# A nanobody against a bacterial DUF4286 protein

The target is a bacterial protein of the DUF4286 family, or possibly one domain of it. The nanobody sits against its helices and an adjoining loop.

Target sequence: MTAYFIVRAEVEPDARDAFDRWYETEHLPDAVAALGAAGASRGWSGVEDNVHVAFYEFADMAAVQRMMASDALKGMIAEFSRHWDGKVTRTRDAVELIQKI

Starting nanobody: QVQLAESGGGLVQPGGSLRLSCSASGGDFDRLSFGWYRQAPGKQRELVASIGSALSLVTNYADSVKGRFTISRDNVEKRVYLEMNNLKPEDTAVYYCNAAFLGIEYWGQGTQVTVSS

All structures and binding effects here are computed, not measured, and may be mistaken. Numbering runs sequentially along each chain, with no antibody numbering scheme. Each trial makes substitutions in the parent sequence, the best binder so far, mostly within its binding loops, CDR1, CDR2 and CDR3.

## CDR2 and its surroundings

How does binding shift, if at all, with leucine 57 to glycine and phenylalanine 101 to valine? It is predicted to shift downward. Position 57, in CDR2, has no steady contact either way, and CDR3 loses only a glancing touch on the target's Asp30. The contacts explain little, and the parent sequence stays.

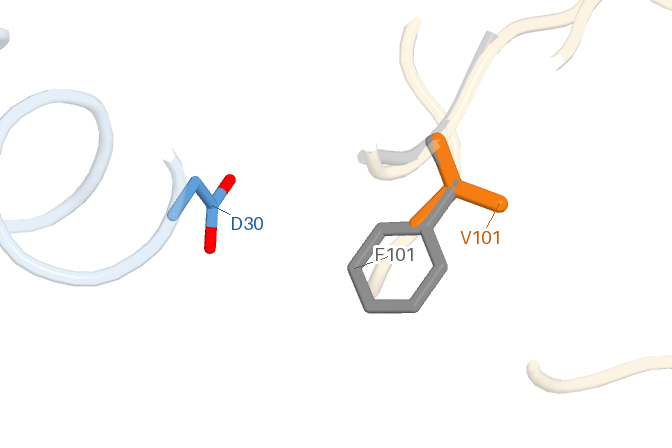
Phenylalanine 101 to valine near Asp30, with the old side chain gray, the new one orange and target residues blue. Dashes in these pictures mark polar contacts in a single prediction; only those that persist from model to model count as bonds in the text.

What verdict would you give leucine 55 to histidine? Unfavourable; predicted binding goes down. This CDR2 leucine rests against the target's Thr25, whereas histidine finds no steady partner. The binder's Tyr37 also loses its hydrogen bond to the target's Arg82. In these surroundings, the polar ring seems to give up packing for little return.

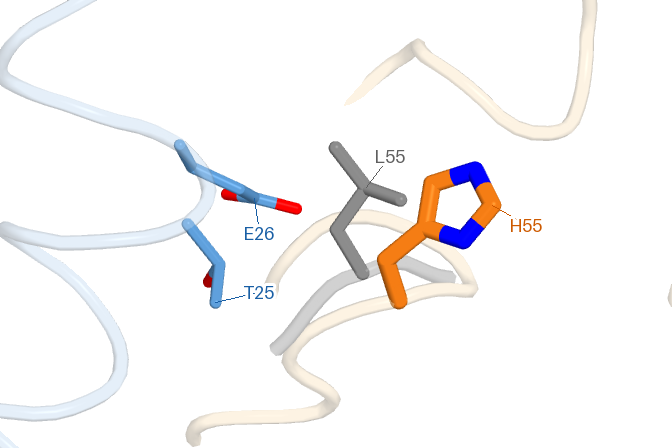
Leucine 55 to histidine, with the target's Thr25 and Glu26.

What does serine 53 to arginine do to the complex? It strengthens it in the model. Serine hydrogen-bonds to the target's Glu26. Arginine bonds to Glu26 through its backbone, packs against it and reaches the target's Asp30 for a salt bridge, while the binder's Arg31 loses its own. A long, positive side chain plausibly suits these two acids, and it is carried forward.

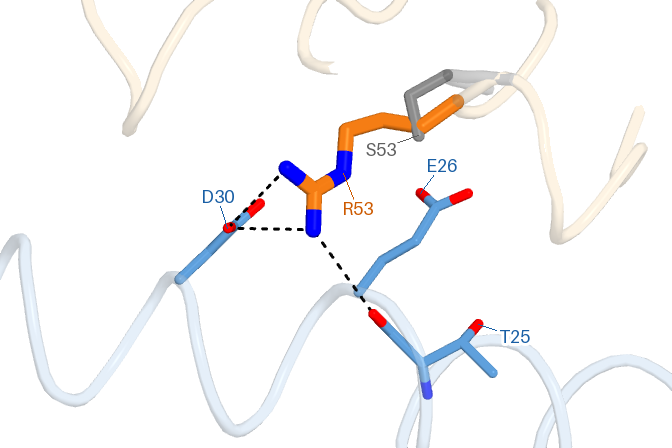
Serine 53 to arginine, with the target's Thr25, Glu26 and Asp30.

Does isoleucine 51 to tyrosine reduce binding? Yes, according to the prediction. Both side chains only graze the target's His83, but the binder's Ser33 loses its hydrogen bonds to the target's Arg82. The larger ring may disturb CDR2 and its neighbours indirectly.

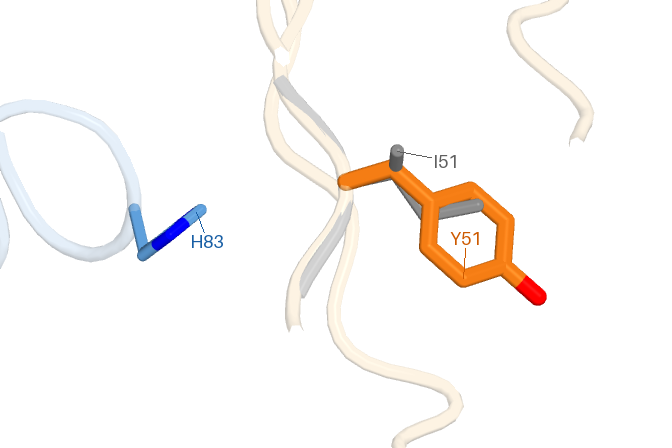
Isoleucine 51 to tyrosine, with the target's His83.

Do glycine 52 to serine and leucine 57 to serine affect binding? They seem to: predicted binding improves. Gly52 only skims the target's Glu26 and His83, whereas Ser52 nestles against His83. Ser57 gains a light touch on Glu26. Filling a small gap at 52 may help, though credit cannot be divided. Both substitutions enter the parent sequence.

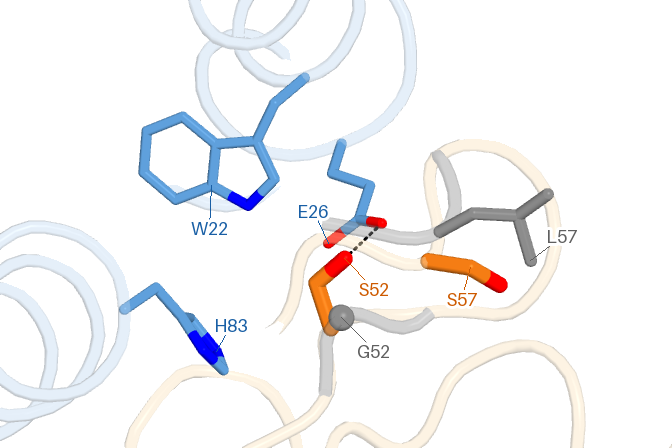
Glycine 52 to serine and leucine 57 to serine, with the target's Trp22, Glu26 and His83.

## Along the helix bearing Gly75 and Arg82

So if we introduce glycine 35 to tyrosine and glycine 103 to serine, does binding go down? Yes, it is predicted to drop sharply. In CDR1, Tyr35 packs against the target's Arg82 and His83 and hydrogen-bonds to His83, but the binder's Ser33 and Ser50 lose contacts with those residues. In CDR3, Ser103 loses glycine's faint touch on the target's Gly75 and Met76. The tyrosine may displace existing partners.

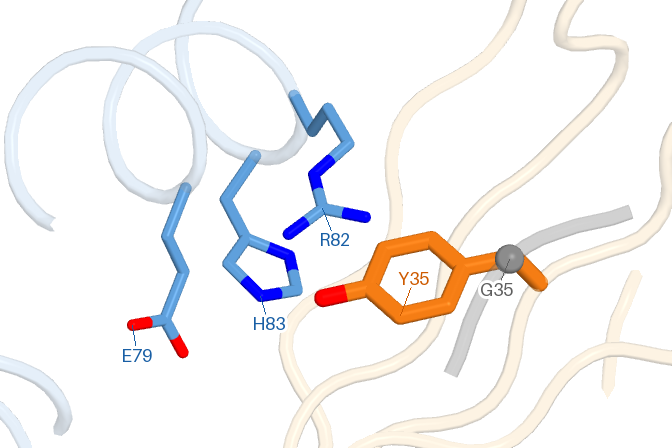
Glycine 35 to tyrosine, with the target's Glu79, Arg82 and His83.

How does binding shift with asparagine 98 to histidine? It hardly shifts in the model. This CDR3 position trades a hydrogen bond to the target's Arg82 for packing against it. Around Arg82, the binder's Glu105 gains a salt bridge and Ser33 loses a hydrogen bond. The exchanges seem to cancel, and asparagine stays.

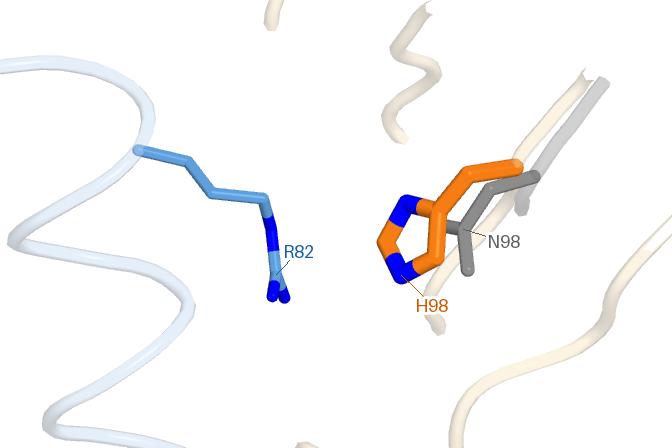
Asparagine 98 to histidine, with the target's Arg82.

What is your verdict on glycine 103 to aspartate? Very unfavourable; computed binding falls steeply. Glycine lies lightly against the target's Gly75 and Met76, while aspartate brushes Asp71, Ala72 and Gly75. Charge repulsion from Asp71 is possible, but the loop may simply need glycine's small size or flexibility.

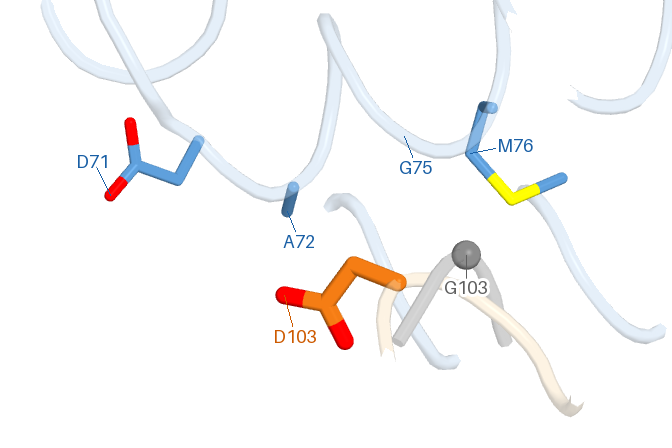
Glycine 103 to aspartate, with the target's Asp71, Ala72, Gly75 and Met76.

## Around Glu79 and His83

What does serine 52 to arginine do to the complex? It weakens it greatly in the prediction. Serine fits against the target's His83, but with arginine no reliable binding arrangement emerges. There is probably too little room for so long a side chain.

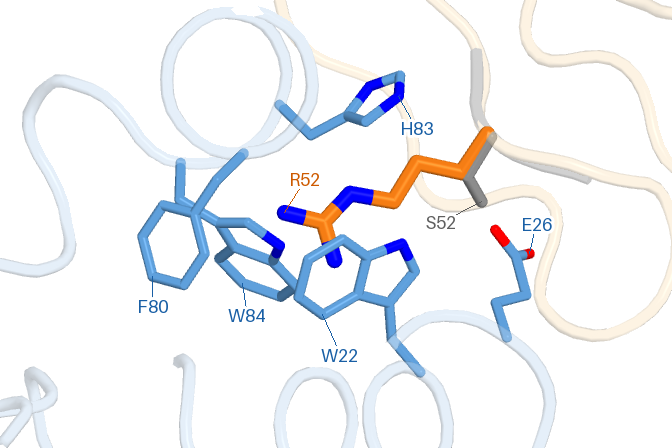
Serine 52 to arginine, overlaid on the parent's pose, with the target's Trp22, Glu26, Phe80, His83 and Trp84.

Do serine 33 to histidine and threonine 59 to glutamine reduce binding? Yes, heavily, in the model. Ser33 in CDR1 hydrogen-bonds to the target's Glu79 and Arg82, and the backbone of Thr59 in CDR2 bonds to its Lys87. The variant cannot be placed with confidence. A ring crowding the serine's space is one possible cause.

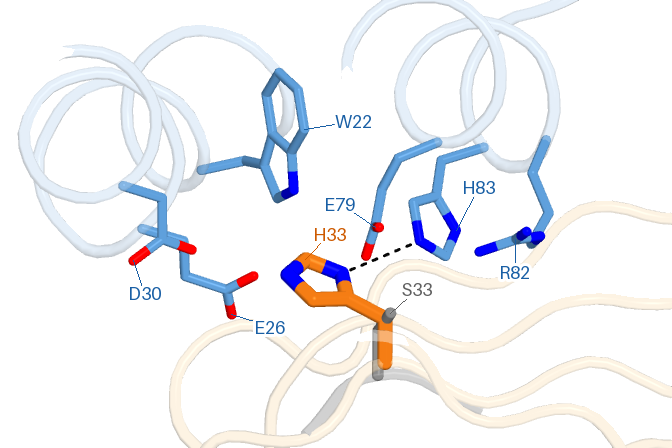
Serine 33 to histidine, with target residues including Glu79, Arg82 and His83.

Do alanine 100 to tyrosine and glycine 103 to tyrosine affect binding? They seem to: predicted binding weakens severely. Both original CDR3 residues make only slight contact. Tyr100 packs against the target's Glu79 and Arg82, while Tyr103 hydrogen-bonds to its His27 and presses on both helices. Accommodating the rings may cost more than these contacts return.

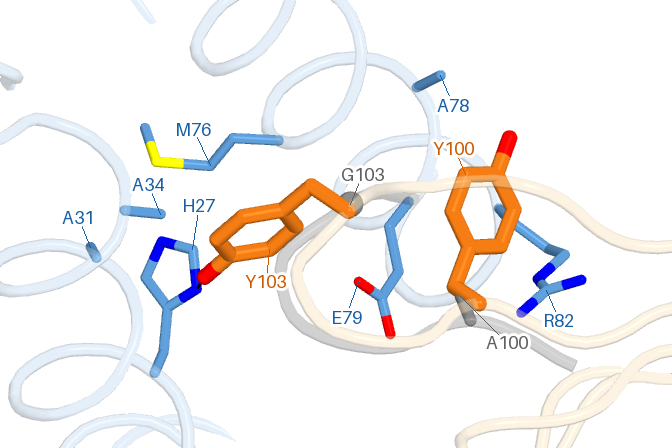
Alanine 100 and glycine 103, each to tyrosine, with target residues including His27, Met76, Glu79 and Arg82.

## The CDR2 tip and its neighbouring loops

If we introduce leucine 55 to histidine and serine 57 to aspartate, does binding go down? No, it is predicted to go up. Leu55 and Ser57 make only fleeting contact in this parent sequence. His55 hydrogen-bonds to the target's Arg21 and Thr25 and packs against Arg21 and Trp22, while Asp57 forms a salt bridge with Arg21. Both are carried forward.

Why does histidine fare differently here? Asp57 may hold the target's arginine within its reach, although the changes already made at 52 and 53 could also matter.

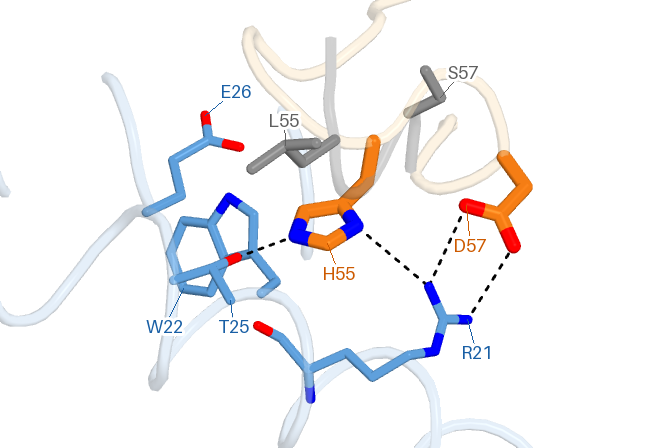
Leucine 55 to histidine and serine 57 to aspartate, with the target's Arg21, Trp22, Thr25 and Glu26.

How does binding shift with histidine 55 to tyrosine and alanine 100 to aspartate? Far downward, by the prediction. Tyrosine keeps none of histidine's contacts. Asp100 turns a light touch on the target's Arg82 into a salt bridge, but sits close to its negatively charged Glu79. Lost bonds and repulsion could both contribute.

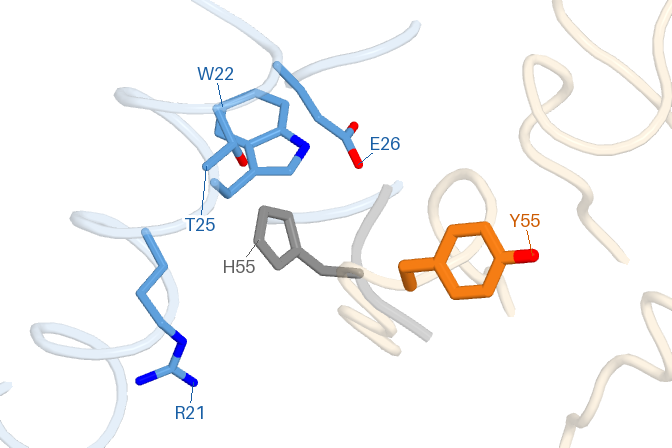
Histidine 55 to tyrosine, with the target's Arg21, Trp22, Thr25 and Glu26.

What verdict would you give glycine 35 to tyrosine with aspartate 57 to glutamine? Strongly unfavourable for predicted binding. Neutral glutamine loses the salt bridge to the target's Arg21. Tyr35 hydrogen-bonds to the target's Glu79 and His83, but the binder's Ser33 and Ser50 again lose contacts with Arg82. Either substitution could be responsible.

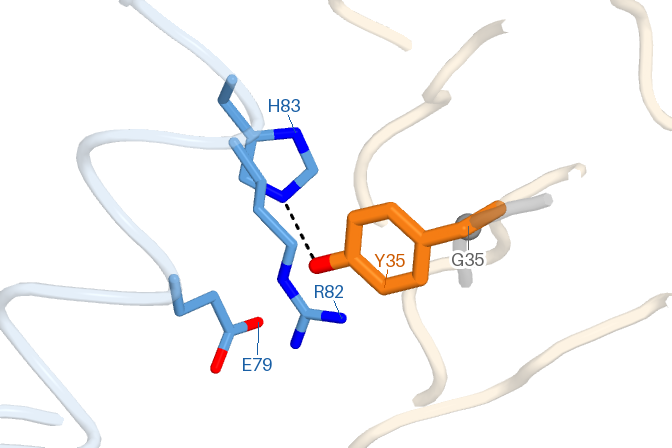
Glycine 35 to tyrosine, with the target's Glu79, Arg82 and His83.

## CDR1, CDR3 and the base of CDR2

What do alanine 100 to tryptophan and glycine 103 to tryptophan do to the complex? They greatly weaken it in the model. Replacing slight contacts, Trp100 lies against the target's Glu79, Arg82 and His83, and Trp103 against its Ala34 and Ala72. The binder's Ser33 loses its hydrogen bonds, suggesting that bulk disrupts the existing fit.

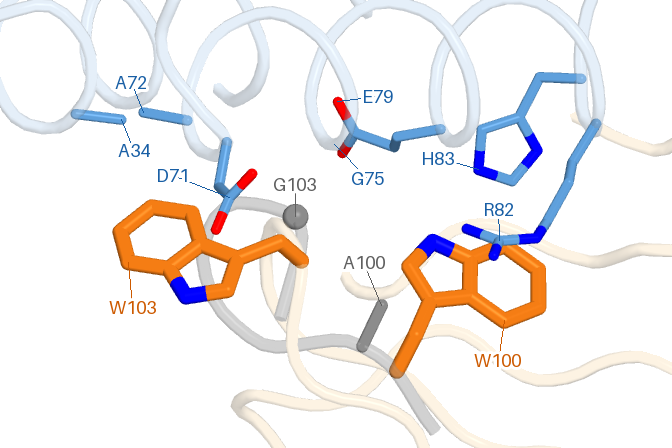
Alanine 100 and glycine 103, each to tryptophan, with target residues including Ala34, Ala72, Glu79, Arg82 and His83.

Do serine 33 to threonine and glycine 103 to leucine reduce binding? Yes, the predicted loss is large. Threonine keeps the hydrogen bond to the target's Glu79 but loses those to Arg82. Leu103 packs against the target's Asp71, Lys74 and Gly75, while the binder's Leu47 and Ser50 stop packing against Arg82. Either enlarged residue may unsettle the interface.

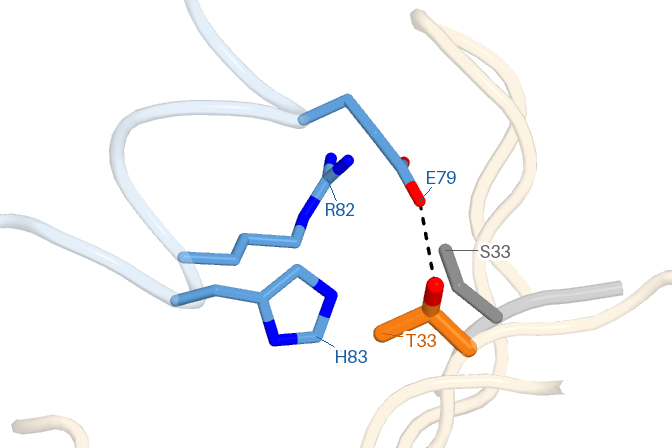
Serine 33 to threonine, with the target's Glu79, Arg82 and His83.

Do arginine 53 to alanine and leucine 102 to proline affect binding? They seem to: computed binding weakens greatly. Alanine keeps the backbone bond to the target's Glu26 but loses the packing there and the Asp30 salt bridge. Proline keeps leucine's contact with Asp30 and adds the target's Met76. Losing arginine is a likely cause, though proline may also constrain CDR3.

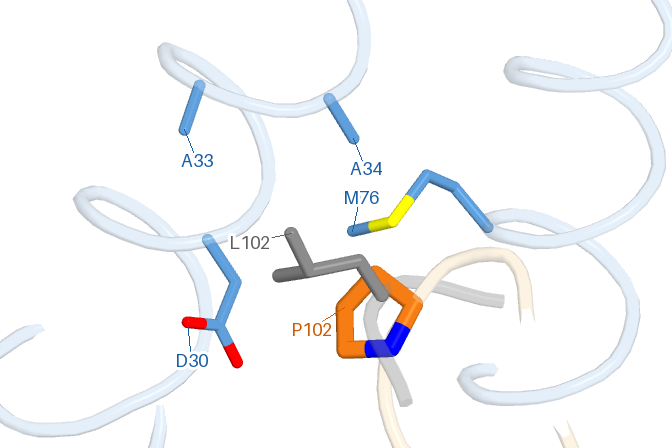
Leucine 102 to proline, with the target's Asp30, Ala33, Ala34 and Met76.

If we introduce serine 52 to arginine in this parent sequence, does binding go down? Yes, it is predicted to drop sharply. Ser52 now hydrogen-bonds to the target's Glu26 as well as packing against His83. Arginine again leaves no dependable model of the complex, consistent with a tight space.

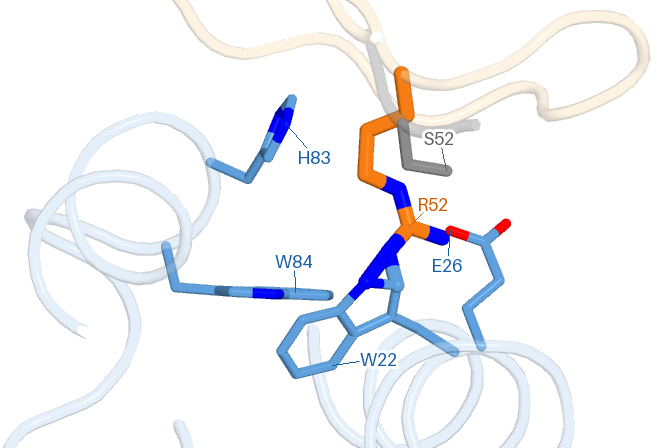
Serine 52 to arginine, with the target's Trp22, Glu26, His83 and Trp84.

## What this target wants

The best design carries Ser52, Arg53, His55 and Asp57, all in CDR2. It is predicted to bind far better than the starting nanobody, with a confidently modelled interface.

Final nanobody: QVQLAESGGGLVQPGGSLRLSCSASGGDFDRLSFGWYRQAPGKQRELVASISRAHSDVTNYADSVKGRFTISRDNVEKRVYLEMNNLKPEDTAVYYCNAAFLGIEYWGQGTQVTVSS

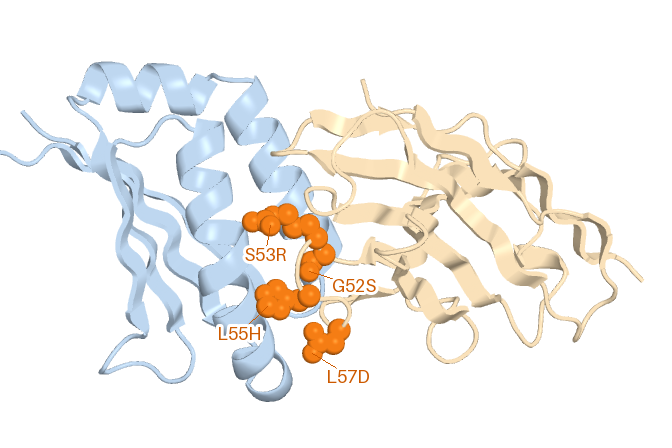
The final complex, with the target pale blue, the binder pale orange and side chains that differ from the start as orange spheres.

The predictions favor matching CDR2 to the charges along one target helix: arginine at 53 for Glu26 and Asp30, and aspartate at 57, together with histidine at 55, for Arg21. Position 52 suits a small serine between the target's Glu26 and His83.

They also favor preserving the binder's polar Ser33, Ser50, Asn60 and Asn98 around the target's Glu79, Arg82 and His83, although histidine is tolerated at 98. Nonpolar packing comes from the binder's Leu47 on Arg82, Val58 on Trp22 and Trp84, and Leu102 on Asp30.

What should be avoided? The predictions disfavor tyrosine at 51, arginine at 52 and aspartate at 103. Enlarging Ser33, Gly35, Ala100 or Gly103 in other ways also looks costly, though that evidence comes from paired substitutions. At those positions the predictions favor staying small, even when a larger side chain touches more of the target.